The binder, a nanobody, covers a stretch of β-strands and loops on the antitoxin HicB from the Terrabacteria group and reaches one neighbouring helix. This surface offers a tryptophan, a cluster of acidic side chains and a run of polar strand residues.

Target sequence: MNRSLTVTATRWSGGWELELDDDHHTQVTHLDRARQQVVDYLDTVDETTDHSSWEIDIVPEVDSLAQVRAAKETAARAKALQEEAATAWREAALALRAEGLSVSDTAAIMGISRGRVSQLTATG

Starting nanobody: QLQLVESGGGLVQAGGSLRLSCTASGSFFLAGWFRQGPGKEREFVAVIFEKDGYTYYVDSVKGRFTISRDNAKNTLYLQMNSLKSEDTAVYYCAARVGRGSPEEYWGKGTRVTVSS

The two are predicted to dock like this:
Amino acid sequence: MNRSLTVTATRWSGGWELELDDDHHTQVTHLDRARQQVVDYLDTVDETTDHSSWEIDIVPEVDSLAQVRAAKETAARAKALQEEAATAWREAALALRAEGLSVSDTAAIMGISRGRVSQLTATG
Amino acid sequence: QLQLVESGGGLVQAGGSLRLSCTASGSFFLAGWFRQGPGKEREFVAVIFEKDGYTYYVDSVKGRFTISRDNAKNTLYLQMNSLKSEDTAVYYCAARVGRGSPEEYWGKGTRVTVSS
């Protein structure tokens, strides 16, 4: 099982100091390089392990972190609802086809194209 | 409350070397060097962490500058080799005492001039 690690990033005049634990710290000037810097740091202190597959979570200490997390949660729920809707559309199309309705009639009832009905009812 | 005093600046010819010192009145979590060239904003140069001695440098000085410390003297050093005219700046020592503290302590700076 791959290891996971949470790294706290704190802003200061030199960029972002990255805390892996009480005894292990590194830094980046820009946050987008943080994950790779942590991997490189770990590879230096433990040459026997390839850390590139580790699940490294960079947590920036910023005032608006809670607001960012809330926005991410909302986006994730929207994606889940879109997937549920896609499933519901598939089930509806399959049910109409099971009643013996043609692709054309199914499309008319559902308000979508015939190509979309065919795609929704494809086995798979 | 942490006091930092830089020294070692001066005039040096391009290609030369200079060692800067920064004496701290107490311990620190991290400490580093910054510089401000004429008409430029202050920029990060290098940092060292107290616990494991890990060092990190801005790309423009890698291989030429070395940050180090002497814990017995509470002193931070910046060895500058292969100096270029663009290294001309006032060099500042800065430190943070604790991870949870937002405070940064700064010295008053030491001037380095690299002549052609």

All structures and binding changes here come from a computer model's assessment of predicted interfaces, and none has been measured. Numbering is sequential along each chain, not an antibody scheme. Edits are always in the binder, and each variant is compared with the parent sequence, meaning the best design so far.

## Variant 1: positions 29 and 54

F29Y + Y54I changes Phe29, which lies against target Glu17 and His25, and Tyr54, which hydrogen-bonds to target Thr26 and Gln37 and touches Tyr41. Predicted affinity turns out far lower. No reliable binding pose emerges, so either the added hydroxyl or the β-branched isoleucine could be responsible.

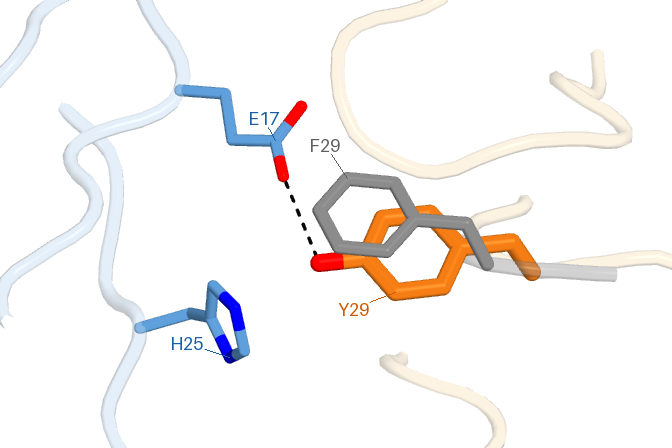
F29Y near target Glu17 and His25, with the old side chain gray, the new one orange and target residues blue. Only one of the repeated predictions is pictured each time, with dashes for its possible hydrogen bonds; the text follows the consensus of the predictions, so the two can differ.

## Variant 2: positions 56 and 99

Y56F + R99I edits Tyr56, resting on target Gln27, Val28 and Gln37, and Arg99, salt-bridged to target Glu19 and Asp22. Modelled recognition is about equal to that of the parent sequence, which stays. Phe56 keeps the same partners, suggesting the hydroxyl is dispensable. Ile99 only grazes the target, and the contacts don't explain why losing the salt bridges costs so little.

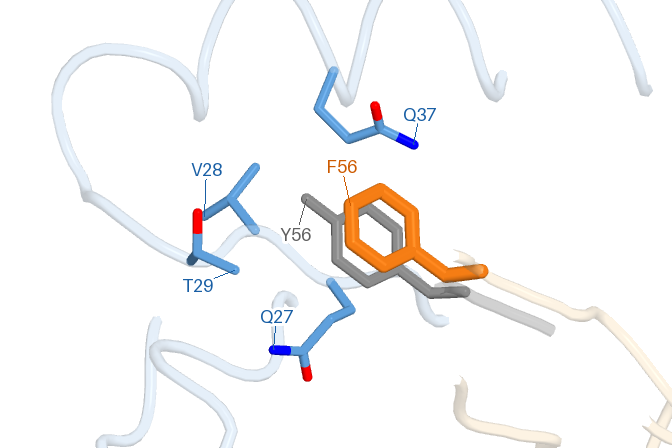
Y56F beside target Gln27, Val28 and Gln37.

## Variant 3: positions 30, 47 and 99

L30W + V47Y + R99H replaces Leu30 and Val47, both touching target Trp12, along with the salt-bridging Arg99. Judged against the parent sequence, it confers greatly diminished predicted binding. The model cannot place the binder with confidence, perhaps because two larger rings crowd Trp12.

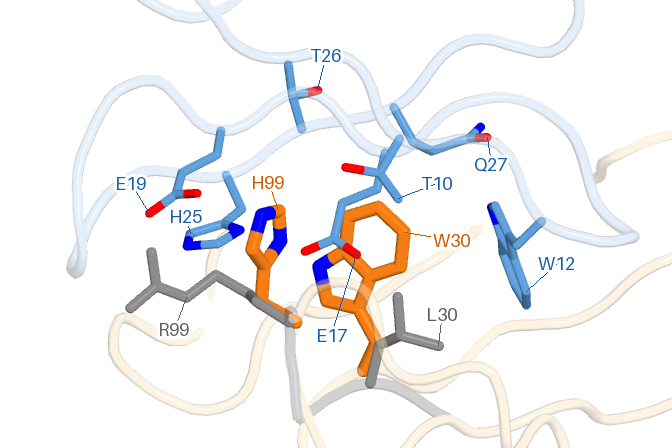
R99H and L30W with target Trp12, Glu17, Glu19 and His25.

## Variant 4: positions 54 and 56

Y54F + Y56F removes the hydroxyls from two tyrosines lying along target Thr26 to Val28 and Gln37. With these edits introduced, computed affinity holds roughly steady, and the parent sequence is retained. Both rings keep their packing while position 54 loses its hydrogen bonds, which therefore seem to contribute little.

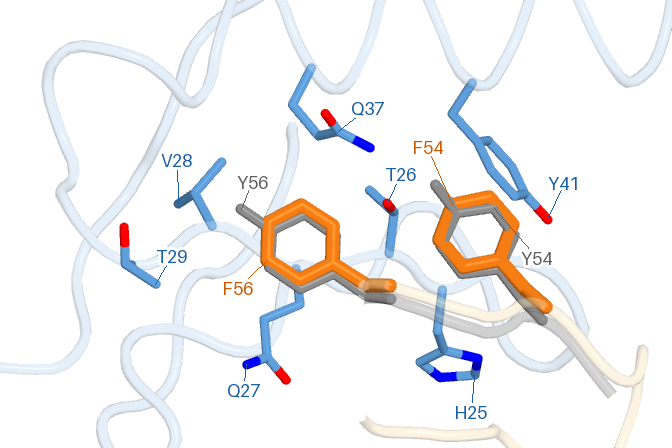
Y54F and Y56F with target Thr26, Gln27, Gln37 and Tyr41.

## Variant 5: positions 47 and 99

V47W + R99G enlarges Val47, next to target Trp12 and Gln27, and removes the arginine that reaches target Glu19 and Asp22. Expected affinity turns out much lower, with no dependable pose. Tryptophan may not fit the valine's space, and glycine may loosen the binder's loop.

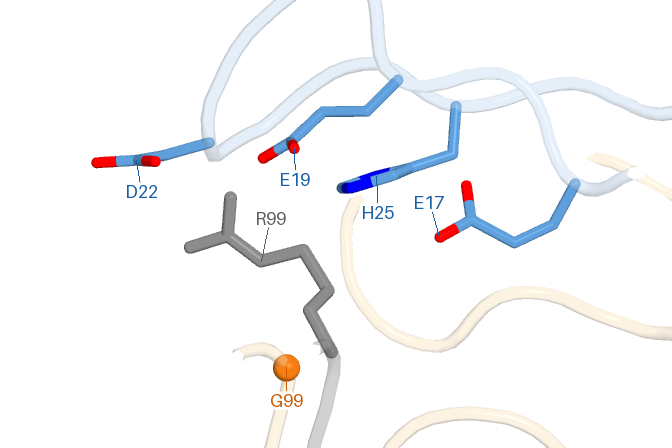
R99G overlaid on the parent pose, near target Glu19 and Asp22.

## Variant 6: positions 96 and 99

R96W + R99D replaces Arg96, which leans on target Trp12, and Arg99 at the acidic cluster. Predicted recognition is far poorer than in the parent sequence. There is no trustworthy complex to inspect, but an aspartate facing target Glu19 and Asp22 would plausibly be repelled.

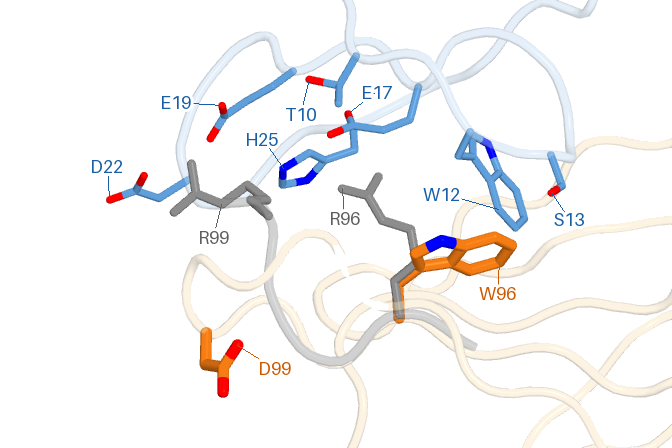
R99D and R96W overlaid on the parent pose, with target Trp12, Glu19 and Asp22.

## Variant 7: positions 54 and 99

Y54N + R99K shortens the tyrosine at target Thr26 and Tyr41 and swaps the salt-bridging arginine for another cation. The pair confers improved predicted binding and becomes the parent sequence.

Asn54 still touches Tyr41 and now hydrogen-bonds to the backbone of target His25, while Lys99 keeps the bridges to target Glu19 and Asp22. A short amide may suit the exposed strand backbone, although neither edit can be credited alone.

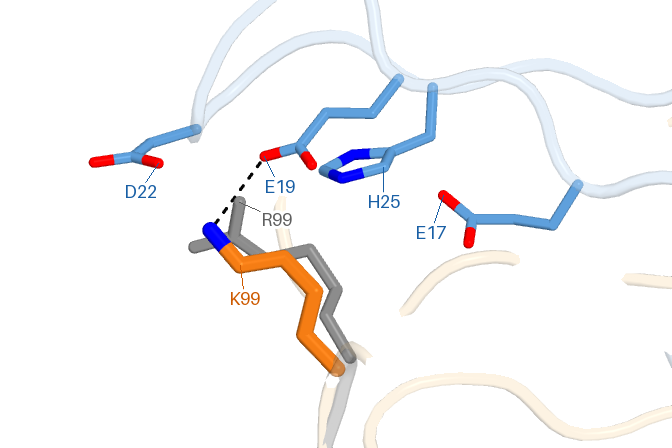
R99K with target Glu19, Asp22 and His25.

## Variant 8: positions 49 and 51

F49R + K51R changes Phe49, spread across target Glu17, His25, Thr26 and Gln27, and Lys51, paired with target Asp23. With both introduced, modelled affinity falls sharply and the pose becomes uncertain. K51R preserves charge, so losing the central ring is the likelier cause.

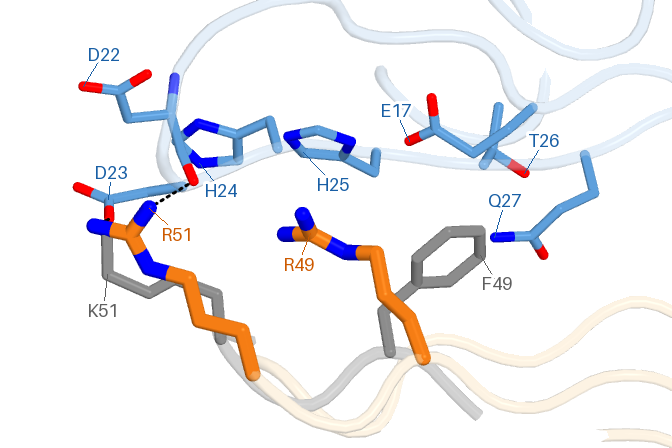
F49R and K51R with target Glu17, Asp23 and His25.

## Variant 9: positions 49 and 96

F49Y + R96D adds a hydroxyl to that central ring and reverses the charge of Arg96, which in the parent sequence touches target Trp12 and salt-bridges to Glu17. Predicted affinity turns out far lower, without a convincing pose. Repulsion between Asp96 and target Glu17 is plausible, though the tyrosine may contribute too.

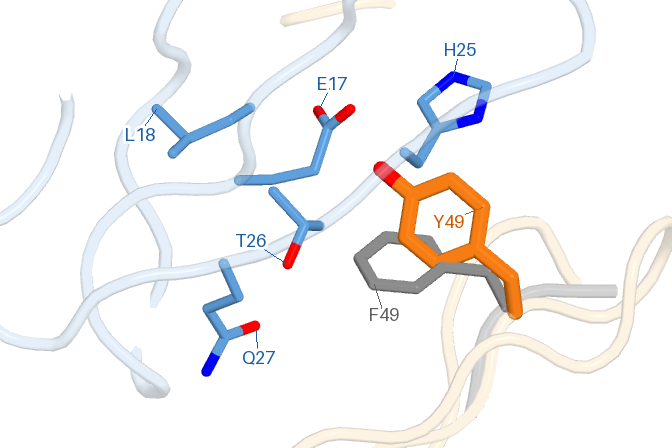
F49Y overlaid on the parent pose, near target Glu17, His25 and Thr26.

## Variant 10: positions 30, 54 and 98

L30G + N54Y + G98S alters Leu30 on target Trp12, Asn54 at the target His25 backbone, and Gly98, which has no consistent partner. Computed recognition is much poorer than in the parent sequence. The binder finds no settled position, possibly because it gives up both leucine packing and the asparagine's hydrogen bond.

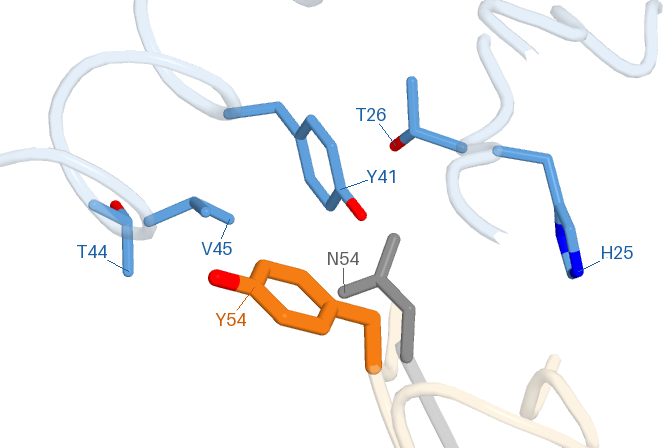
N54Y with target His25, Thr26 and Tyr41.

## Variant 11: positions 49, 56 and 96

F49L + Y56E + R96Y replaces two rings flanking target Gln27 and the arginine paired with target Glu17. Against the parent sequence, it confers greatly diminished modelled binding. No pose is reliable, but less aromatic surface and a more negative binder probably suit this acidic site poorly.

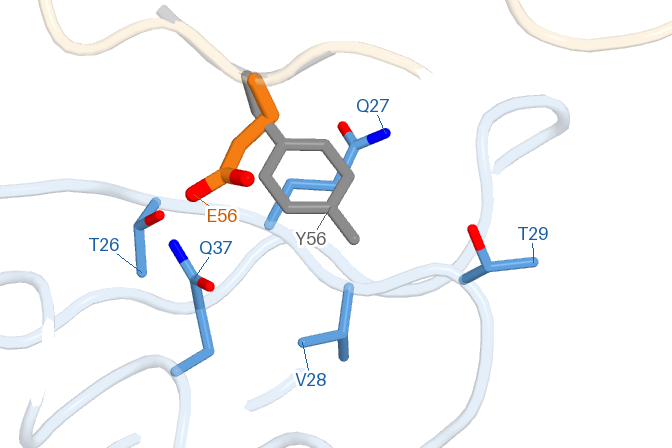
Y56E overlaid on the parent pose, with target Gln27, Val28 and Gln37.

## Variant 12: positions 29, 56 and 96

F29H + Y56T + R96K edits Phe29 at target Glu17 and His25, Tyr56 at target Gln27, Val28 and Gln37, and Arg96 at target Trp12 and Glu17. With these introduced, predicted affinity rises, and all three are carried forward.

His29 hydrogen-bonds to Glu17 while staying against His25. Thr56 trades broad packing for a hydrogen bond to Gln27, Lys96 keeps the arginine's contacts, and binder Lys51 gains packing against target Asp23. Better polar pairing may explain the gain, but the edits' shares cannot be separated.

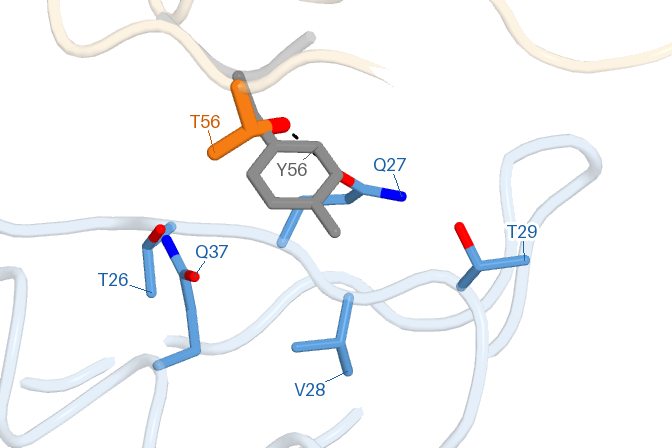
Y56T with target Gln27, Val28 and Gln37.

## Variant 13: positions 29, 49 and 56

H29P + F49Y + T56Y changes the central Phe49 and the residues hydrogen-bonded to target Glu17 and Gln27. Expected affinity turns out lower.

Tyr49 bonds to the backbone of target Thr26 and Tyr56 recovers its earlier packing, but Pro29 makes no lasting contact. Binder Phe44 also leaves target Gln27, and binder Asn54 loses a bond to Thr26. These losses apparently outweigh the gains.

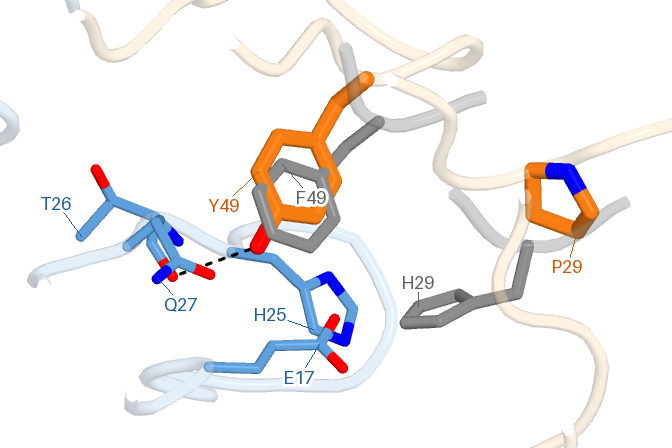
F49Y and H29P with target Glu17, His25 and Thr26.

## Variant 14: positions 49 and 52

F49Y + D52F modifies the ring over target His25 to Gln27 and replaces Asp52, which hydrogen-bonds to target Tyr41. Predicted recognition is far poorer than in the parent sequence.

Tyr49 again reaches the target Thr26 backbone, while Phe52 rests on target Asp23. Binder Lys99 gains contacts with target Asp22 and His25 but loses its Glu19 salt bridge. Putting a hydrophobic ring against an acidic loop may be costly, though Tyr49 cannot be cleared.

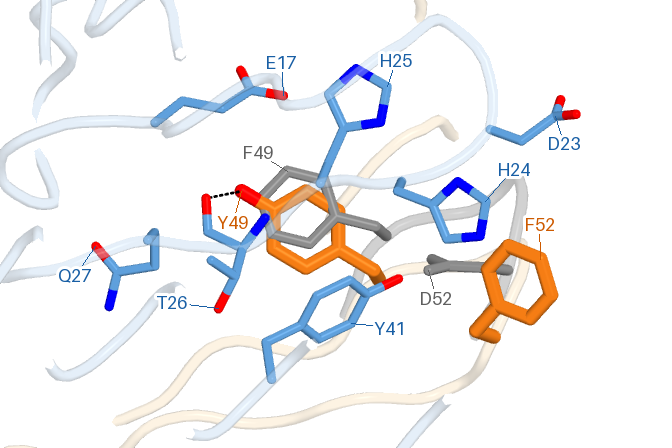
F49Y and D52F with target Asp23, Thr26 and Tyr41.

## Variant 15: positions 49 and 56

F49W + T56Y enlarges both the central phenylalanine and the threonine bonded to target Gln27. Judged against the parent sequence, it confers improved computed binding and takes its place.

Trp49 keeps the packing across target Glu17, His25, Thr26 and Gln27 and adds a hydrogen bond to Glu17. Tyr56 lies against target Gln27 and Gln37. Binder Asp52 switches from target Tyr41 to Asp23 and the backbone of His24 and His25, while binder Val47 loses Gln27 and Asn54 its Thr26 bond. The indole probably helps by combining a broad face with an NH donor, although it is not tested alone.

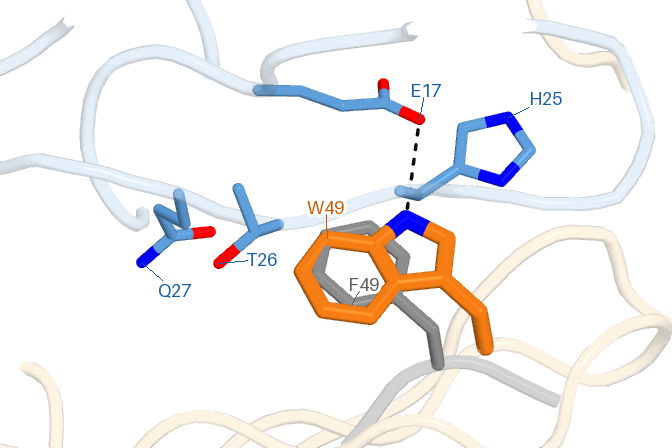
F49W with target Glu17, His25, Thr26 and Gln27.

## Variant 16: positions 30, 54 and 99

L30F + N54I + K99A replaces Leu30 at target Trp12 and Glu17, Asn54 at the target His25 backbone, and the salt-bridging Lys99. With these introduced, modelled affinity falls steeply and no credible pose remains. Isoleucine cannot make the amide's hydrogen bond, and phenylalanine may crowd Trp12. Charge loss alone is a weaker explanation, since Ile99 is tolerated in variant 2.

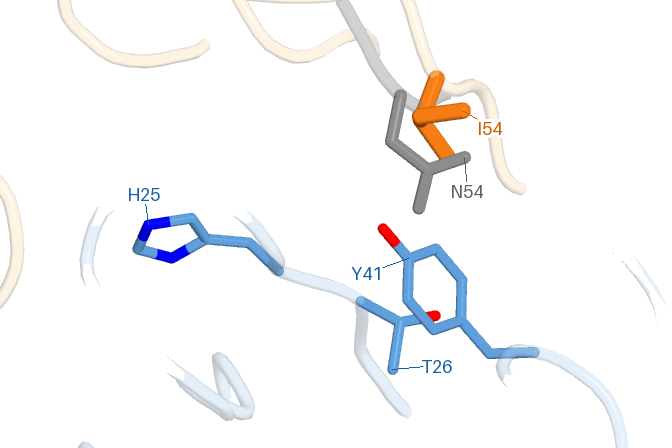
N54I with target His25, Thr26 and Tyr41.

## Variant 17: positions 49 and 104

W49Y + E104F changes Trp49, bonded to target Glu17, and Glu104, which touches target Trp12 and hydrogen-bonds to the side chain and backbone of Ser13. Predicted affinity turns out much lower. The binder's placement is unresolved, possibly because polar anchors disappear in two separate places.

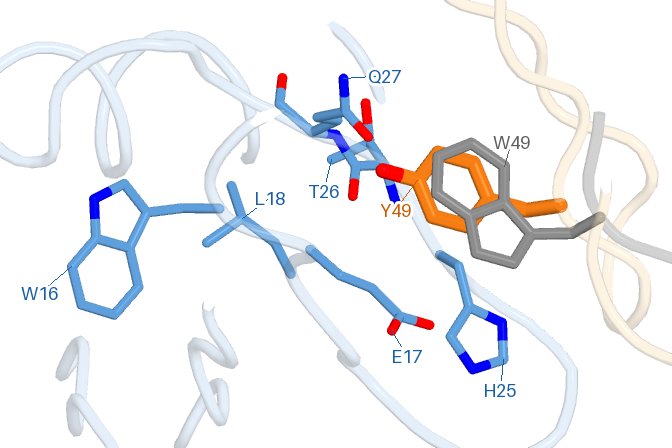
W49Y overlaid on the parent pose, with target Glu17, His25 and Gln27.

## Variant 18: positions 56 and 104

Y56D + E104Y replaces the ring on target Gln27 and Gln37 and the glutamate holding target Ser13. Modelled recognition is far poorer than in the parent sequence, with no well-defined complex. Since position 56 accepts threonine, the added acid or the loss of Glu104 seems a likelier cause than the missing ring.

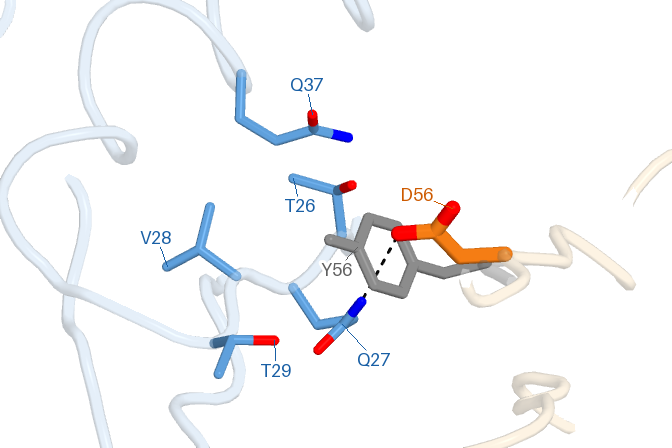
Y56D with target Gln27, Val28 and Gln37.

## Variant 19: positions 30 and 104

L30I + E104H edits two neighbours of target Trp12, with Glu104 also bonded to target Ser13. Against the parent sequence, it confers greatly diminished predicted binding and leaves the pose in doubt. Histidine may fail to replace the carboxylate's grip on Ser13, though isoleucine's branching could matter too.

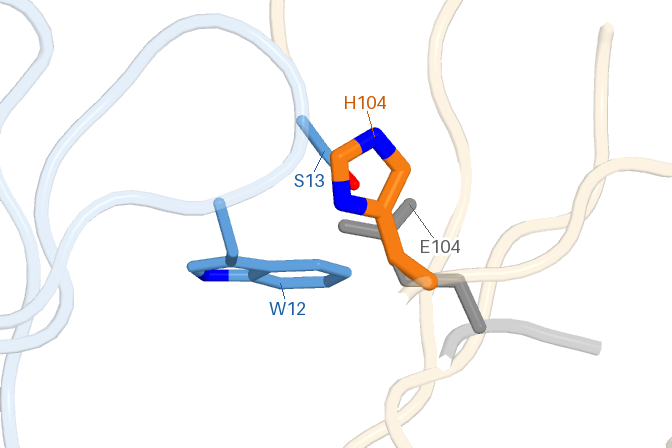
E104H with target Trp12 and Ser13.

## What this surface asks of a binder

The best design is variant 15, which differs from the start by F29H + F49W + Y54N + R96K + R99K. Its predicted binding is far better than the starting nanobody's, and its interface is modelled with moderate confidence.

Final sequence: QLQLVESGGGLVQAGGSLRLSCTASGSFHLAGWFRQGPGKEREFVAVIWEKDGNTYYVDSVKGRFTISRDNAKNTLYLQMNSLKSEDTAVYYCAAKVGKGSPEEYWGKGTRVTVSS

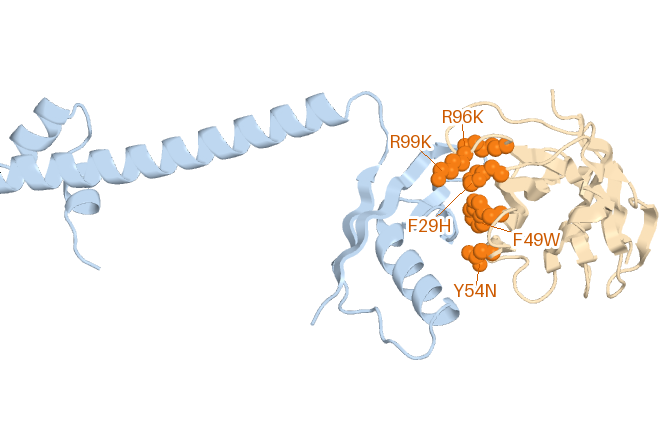
The final complex, with the target pale blue, the binder pale orange and side chains that differ from the start as orange spheres.

The predictions favor an aromatic core at binder position 49, preferably tryptophan, covering target His25 to Gln27 and joining binder His29 in hydrogen bonding to target Glu17. Short polar side chains, Asp52 and Asn54, suit the target backbone around His25. Lysines at 51 and 99 meet the target's acidic residues, although the charge at 99 appears negotiable. Position 56 accepts tyrosine, phenylalanine or threonine in the combinations tried. Around target Trp12 and Ser13, the favored arrangement keeps binder Leu30, Val47, Glu104 and a cation at 96, alongside the unedited Phe34, Phe44 and Trp106.

The predictions disfavor variants with acids at 56, 96 or 99, bulky rings at 30, 47 or 52, isoleucine at 54, or any tested replacement of Glu104. The same holds for tyrosine, leucine or arginine at 49. Each of these edits comes with others, so treat them as warnings rather than individual verdicts.